A tyrosine on one helix of the transcriptional regulator McbR sits between both helices of a 63-residue minibinder, in a hydrophobic patch bordered by charged residues. The structures and binding effects described here come from modelling, not experiment.

Target: MVLNTALNASAEKSKKQLVYDYLKEQIITNELPPGTLLVERQLCTMLDASRTPIREAIQQLVSENLVTSIPTKGCFVSEVRYEDIAQLYDVREYLEKLAGKLCSQNILPAQLQNLRELAITMTQKLQEGDLDTFYETDTEFHLNLIRYSRNTFLIGSYESLYPQILRITYLIHSVPSGLSEADCYHLKIVDALEHHDPQDAEYQIGEHIRICKANYLKLFAPNLY

Starting binder: MSREGARREMRARIRMLIRRFQRFMFSFAAFANPPGADPGDREFAAKFYRATAEIVRRLERQL

Backbone model:
């Protein structure tokens, strides 16, 4: 009896995780666009799944702000507003600055080499027009910068924002102007880390993120007459 | 941006999405065949594999 209860709990967790992963991936990639109503009955039918794992997956997405629960109306894929992007990038900037400061003091030679290789690859792929590899490499660069700080609270905070950071890149329809300018800062950040210069690391990261923020905000800016 | 440039950029983005969903759907295959998985869990995971494959096919039709 106890063994069967443990196996049932494990099975329910697995089903909820599959539903969650499936929905989250589609939200991040804009296959489920902002404002889409998530109807539990439709999802149950489509996935041939019971209501419980569906509901639990949706509630986890609500707790992560990927889905918005509106009383009496239901659960919707969350909007991404101009103000949300601005606020997200303000926090991103200071989390990455702190990571740069910590990395400038404690990064290991192999970690530094990894960041340098990613930066070189990014510039190469941008020049080749391989934007798919460019964005994947950019993602890995910034996530590794955070992880190499070895500050578990910093890592946790950044990882909680990460789905929204990714989601913004999937919502844009064109290459942001100034992408080459923003890319130049990746090697400058690495050089600052190599020289163990926390002030320069913070400066280069700050300039990089401010340029990225300005470029994305232009694409989401309201039309004003 | 030229019309040709816009079409090339859109196709590159669609190919990126296809690769991302192809990698993603293989995570369901690993989940479907763990040691000790019962037939119901395997069948459940297979539904997500097939649903994700449909997304890939839809994206492929856009190329």
């Amino acid at each position: 009896m106890v063994l069967n209860t443990a196996l049932n709990a494990s099975a329910e967790k697995s089903k909820k995780q599959l539903v969650y992963d499936y929905l989250k991936e589609q939200i991040i990639t804009n296959e489920l666009p902002p404002g889409t109503l998530l109807v539990e009955r439709q999802l149950c039918t489509m996935l041939d799944a019971s209501r419980t794992p569906i509901r639990e997956a949706i509630q986890q997405l609500v707790s992560e702000n990927l889905v918005t629960s509106i009383p009496t109306k239901g659960c919707f894929v969350s909007e991404v507003r101009y103000e949300d992007i601005a606020q997200l990038y303000d926090v991103r900037e200071y989390l990455e600055k702190l990571a740069g400061k910590l990395c400038s003091q404690n990064i290991l030679p192999a970690q530094l080499q990894n960041l340098r290789e990613l930066a070189i690859t990014m510039t190469q792929k941008l020049q080749e027009g391989d934007l798919d590899t460019f964005y994947e490499t950019d993602t890995e660069f910034h996530l590794n910068l955070i992880r190499y700080s070895r500050n578990t609270f910093l890592i946790g905070s950044y990882e909680s924002l990460y789905p929204q950071i990714l989601r913004i890149t999937y919502l844009i329809h064109s290459v942001p102007s100034g992408l080459s300018e923003a890319d130049c800062y990746h090697l400058k950040i690495v050089d600052a880390l190599e020289h163990h210069d926390p002030q320069d690391a913070e400066y280069q990261i700050g300039e990089h993120i401010r340029i990225c923020k300005a470029n994305y905000l232009k694409l989401f800016a309201p039309n004003l007459y | 941006m030229s019309r040709e440039g816009a079409r090339r950029e859109m196709r590159a983005r669609i190919r990126m999405l296809i690769r991302r969903f192809q990698r993603f759907m293989f995570s369901f295959a690993a989940f479907a065949n763990p040691p000790g998985a019962d037939p119901g869990d395997r069948e459940f995971a297979a539904k997500f594999y097939r649903a994700t494959a449909e997304i890939v096919r839809r994206l492929e039709r856009q190329l």

That tyrosine is target Y22. The binder's first helix runs from target V175 past Y170 to Y22 and L18, and its second returns alongside. Each step edits the parent, the best design so far.

The first step makes R13A and F21E in helix 1, and predicted recognition of the target is far poorer. Binder R13 hydrogen-bonds to the backbone of target T169 and Y170, while binder F21 lies against target E25, Q26, T29 and E31. The variant has no reliable pose, but a glutamate between two others would plausibly be repelled.

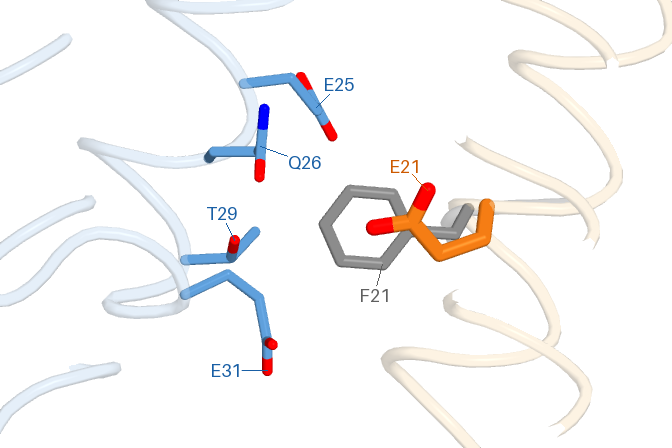
F21E laid onto the parent's pose, with the old side chain gray, the new one orange, and target E25, Q26, T29 and E31 blue. Dashes in these pictures mark polar contacts in a single prediction; the text counts only contacts that most of the models share.

Under R13V, F24M and F44I, predicted affinity drops sharply. Valine cannot supply arginine's side-chain hydrogen bonds, and two rings go with it, one over target Y22 and one over target L18. With no dependable pose, the blame cannot be divided.

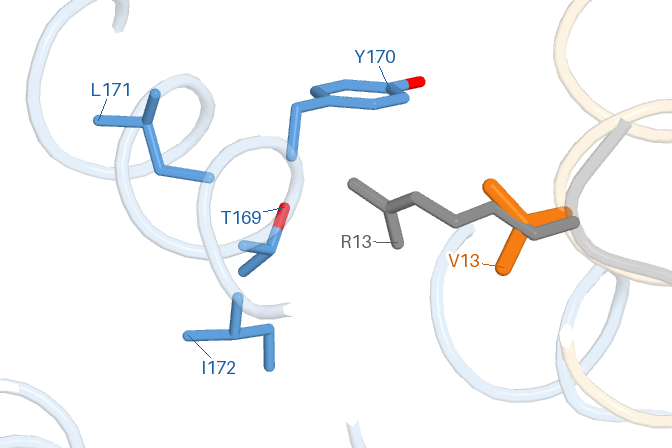
R13V overlaid on the parent's pose, beside target T169, Y170, L171 and I172.

Once R13G, F28V and K47E are made, the binder is expected to grip far more loosely. Its placement is uncertain, but each edit is suspect: glycine may destabilize helix 1, valine offers less surface to target L18 and Y22, and glutamate replaces the lysine paired with target D48.

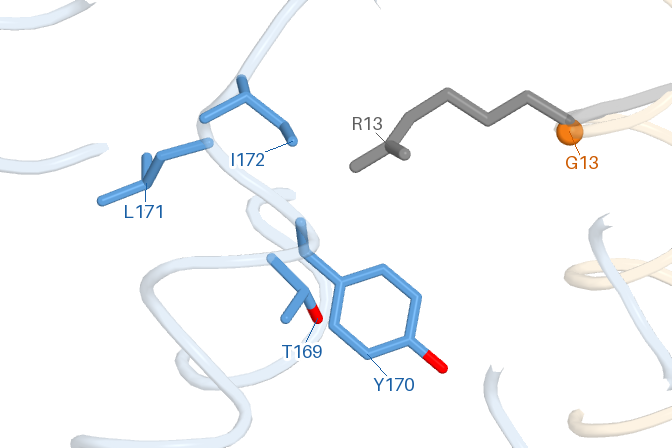
R13G on the parent's pose, near target T169, Y170, L171 and I172.

Modelled binding strength for F21S with I55L seems lower than the parent's. The original side chains meet target Q26 and E31 from different helices. Serine probably leaves that surface less covered, though the variant cannot be placed confidently and the leucine may contribute.

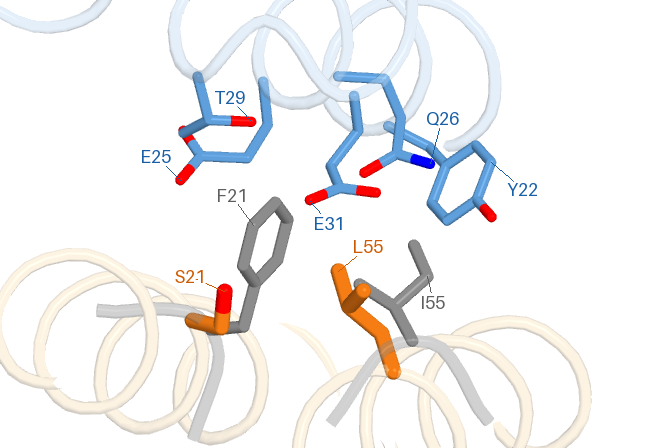
F21S and I55L with target Y22, E25, Q26, T29 and E31.

The predicted outcome of I55K alone is a large loss of binding. Lysine might seem a natural partner for target E31, yet no convincing pose emerges. The likely reading is that this helix 2 position needs compact, nonpolar packing against target Q26 and E31.

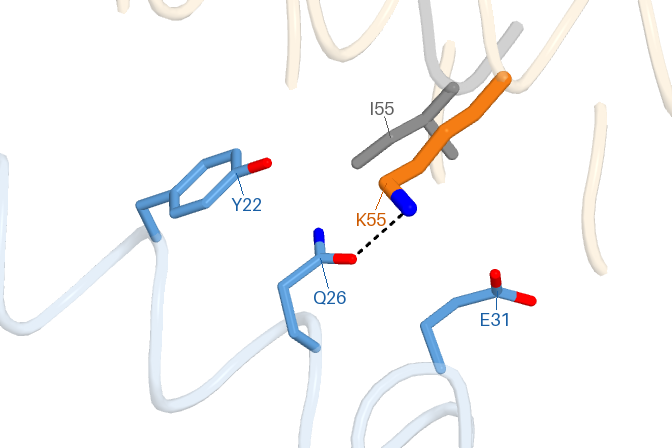
I55K beside target Y22, Q26 and E31.

With F28K and R58V, computed engagement of the target wanes steeply. One edit puts a charge where a ring covers target L18 and Y22, and the other removes a salt bridge to target E31. Either could be costly, and there is no trustworthy pose to consult.

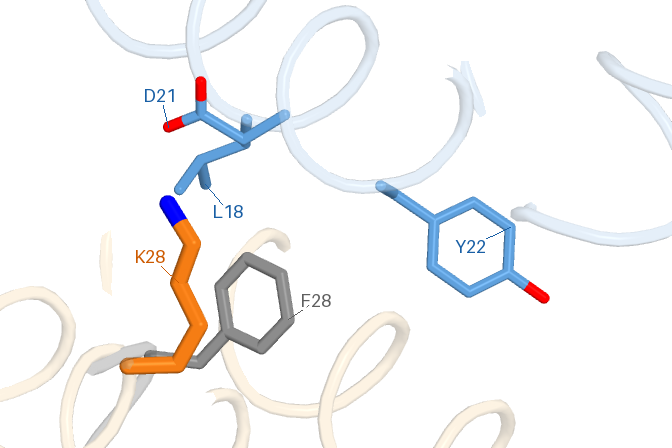
F28K superimposed on the parent's pose, with target L18, D21 and Y22.

In the L17N variant, predicted recognition is intact. Asparagine keeps leucine's contacts with target T29 and Y170 and adds a hydrogen bond to the T29 backbone. Meanwhile binder R13 loses its hold on target Y170, perhaps cancelling the benefit. The edit is not kept.

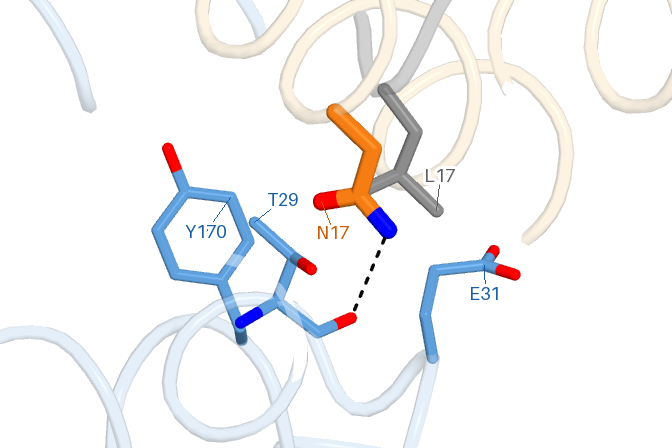
L17N among target T29, E31 and Y170.

Under F21M, F48M and A51F, computed affinity goes down. Flexible methionines replace rings lying against target T29 and Y22, respectively, while a bulky ring replaces the alanine beside Y22. Crowding is possible, but the pose is unresolved. The starting design remains the parent.

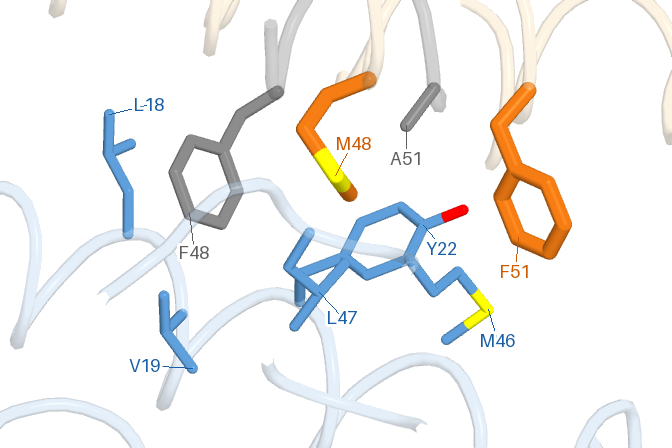
F48M and A51F with target L18, V19, Y22, M46 and L47.

Once R13Y is made, the binder is predicted to grip far more tightly, and this becomes the parent. Arginine's backbone hydrogen bonds give way to a ring resting on target Y170, H173 and S174, and binder M1 and A6 now reach target P176. Aromatic packing apparently suits this spot better than a long, charged chain.

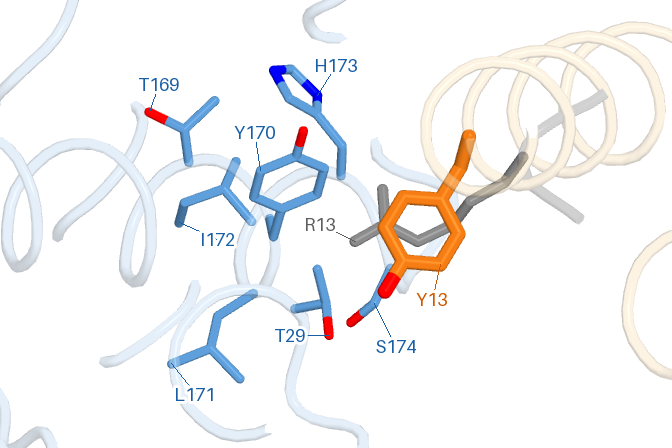
R13Y with target residues including T169, Y170, H173 and S174.

Modelled binding for E9T with M16K seems far weaker than for the new parent. Binder E9 hydrogen-bonds to the backbone of target S177 and G178, which threonine may be too short to reach. Binder M16 nestles among target D132, Y135, Y170 and H173, where lysine's charge may be awkward to bury. No reliable pose settles the matter.

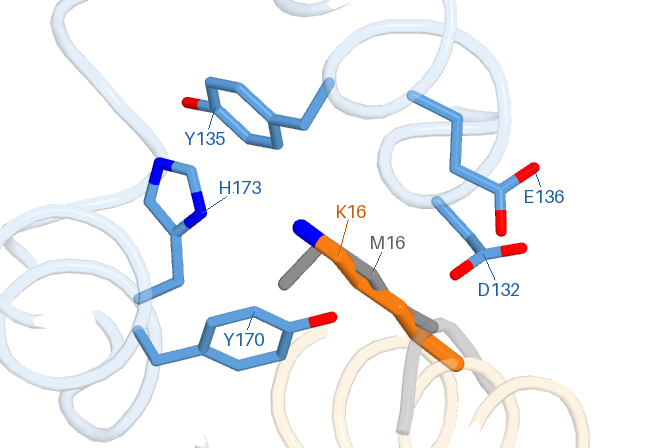
M16K amid target D132, Y135, E136, Y170 and H173.

The computed outcome of Y13S, M16Q and I55F is a heavy loss of binding. Two side chains covering target Y170 and H173 become more polar, and the one against target E31 grows. Lost packing is a reasonable guess, although the variant's placement is unclear.

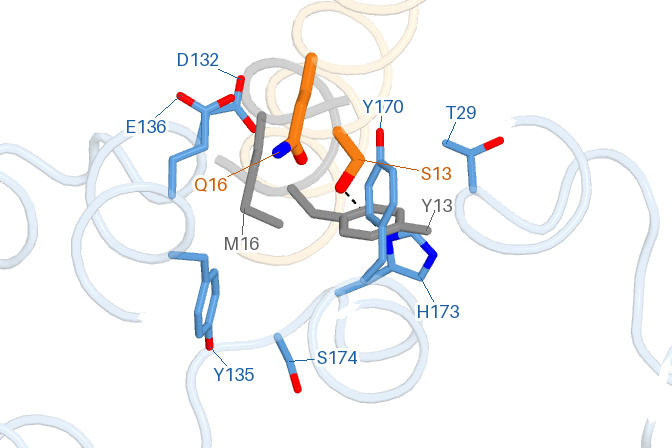
M16Q and Y13S near target D132, Y135, Y170, H173 and S174.

With L17R and F24L, predicted engagement intensifies greatly, and both edits carry forward. Binder R17 retains contact with target T29 and Y170, hydrogen-bonds to the T29 backbone and forms a salt bridge with target E31. Binder L24 stays on target D21 and E25 but leaves Y22. The salt bridge is an attractive explanation, though neither edit is tested alone.

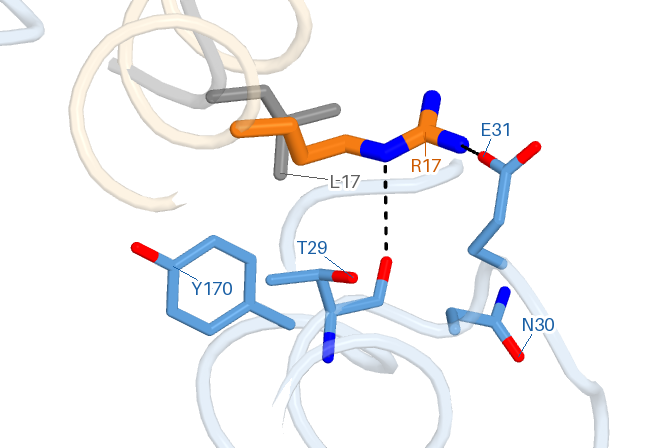
L17R with target T29, N30, E31 and Y170.

In the M1I and F48I variant, modelled recognition is essentially unchanged, so the parent stays. Binder I1 adds target G178 to its contacts, while binder I48 keeps target L18, Y22 and L47. Target V19 passes to binder F44, suggesting that a neighbour can cover for the missing ring.

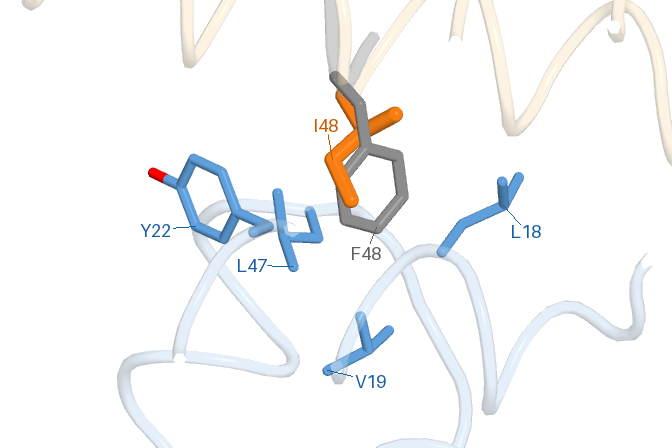
F48I against target L18, V19, Y22 and L47.

Under R20I and F48Y, expected affinity falls a long way. Isoleucine preserves arginine's packing but forfeits the salt bridge to target E25, and tyrosine loses target L18. Binder R17 also gives up its hydrogen bond to target T29 and its contact with Y170. Both the lost charge and a hydroxyl in a greasy patch could matter.

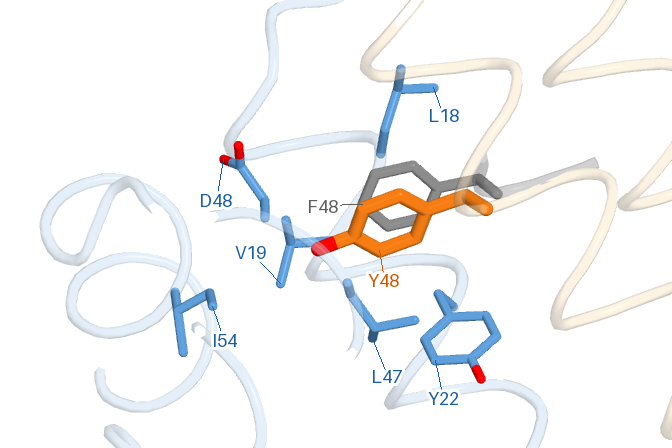
F48Y with target L18, V19, Y22, L47, D48 and I54.

Once F31S, P34A and F48L are made, the predicted grip tightens, and all three join the parent. Binder L48 holds target L18, Y22 and L47, leaving V19 to binder F44. Binder S31 only grazes target L18, where the ring used to rest, and loop position 34 makes no lasting contact either way. Binder S27 gains a hydrogen bond to target K13, although binder D41 nears the like-charged target E12. No single edit can take the credit.

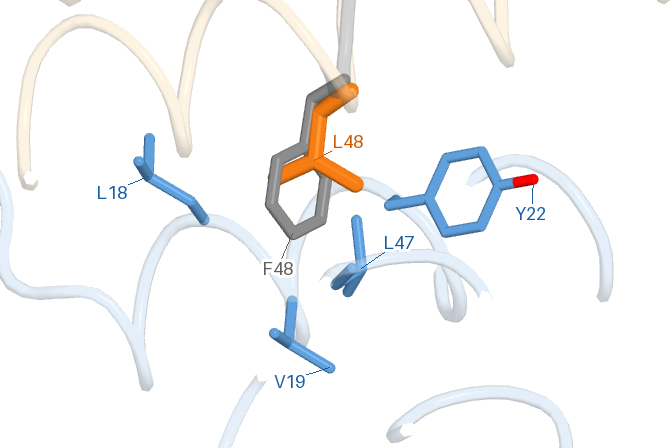
F48L beside target L18, V19, Y22 and L47.

Computed binding strength for R17Y with F28W seems far lower than the parent's. Tyrosine cannot keep the salt bridge to target E31, and tryptophan may be too large for the space by target L18 and Y22. Without a credible pose, both explanations are tentative.

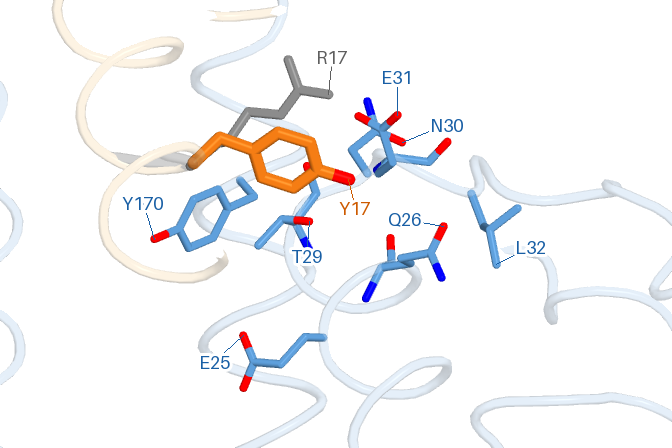
R17Y laid onto the parent's pose, near target T29, N30, E31 and Y170.

The predicted outcome of A6R with F28L is no real change in binding, and neither is kept. Arginine touches target P176 as alanine does. Leucine leaves target Y22 and only brushes L18, but binder L24 and A45 pick up those respective contacts, which may compensate.

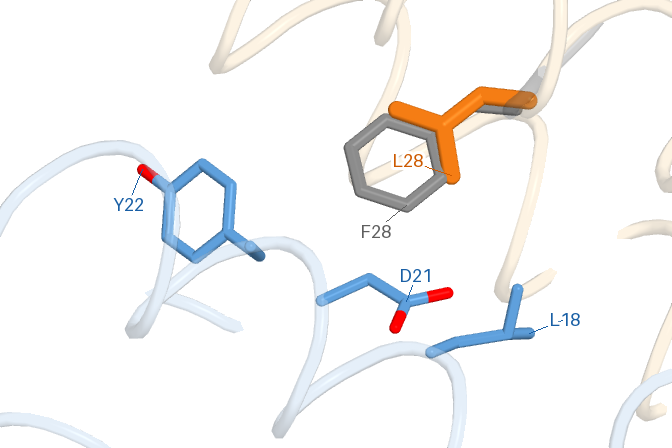
F28L with target L18, D21 and Y22.

With M10R, modelled engagement persists unchanged, and the parent stands. Methionine's contact with target P176 dwindles to a glancing one, while binder R19 gains a hydrogen bond to target T133. Position 10 appears to be peripheral.

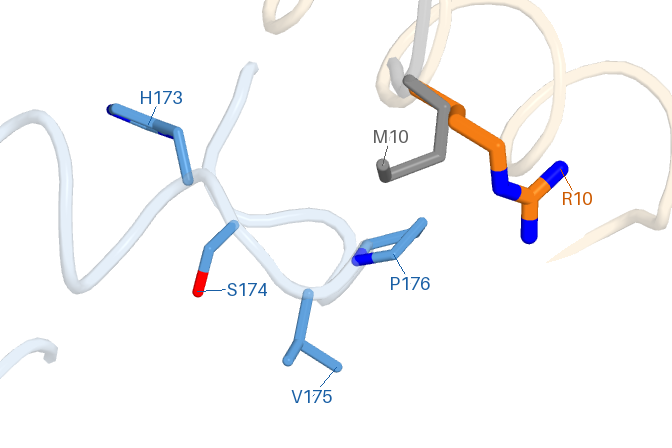
M10R alongside target H173, S174, V175 and P176.

The best design overall carries R13Y, L17R, F24L, F31S, P34A and F48L. Its modelled interface is confident, and its predicted binding is far better than that of the starting binder.

Final binder: MSREGARREMRAYIRMRIRRFQRLMFSFAASANAPGADPGDREFAAKLYRATAEIVRRLERQL

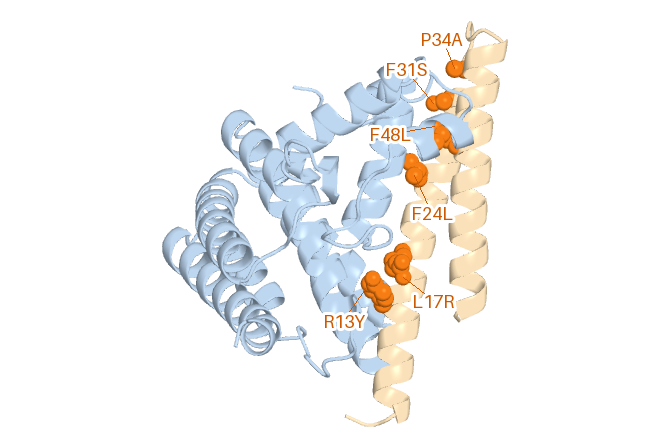
The whole final complex, with the target pale blue, the binder pale orange and side chains that differ from the start as orange spheres.

Around target Y170, the predictions favor tyrosine at binder position 13, the only gain traced to a single edit, with methionine at 16 and a glutamate at 9 to reach the target's nearby loop backbone. They also favor arginines facing the target's acids: binder 17 and 58 for E31, 20 for E25, and 15 and 19 for D132, though that support comes from contacts and combined edits.

Over target L18 and Y22, the predictions favor nonpolar cover from binder positions 28, 44 and 48, with a small residue at 51. Not all of it need be aromatic, since leucine serves at 48 and nearby 24 and is tolerated at 28. Binder F21 and I55 are best kept against target Q26 and E31. Lysine at binder position 55 is the clearest thing to avoid. Combined edits also argue against small residues at 13, charges at 16, 21 or 28, larger rings at 28 or 48, and giving up the salt bridges to target E25, E31 and D48.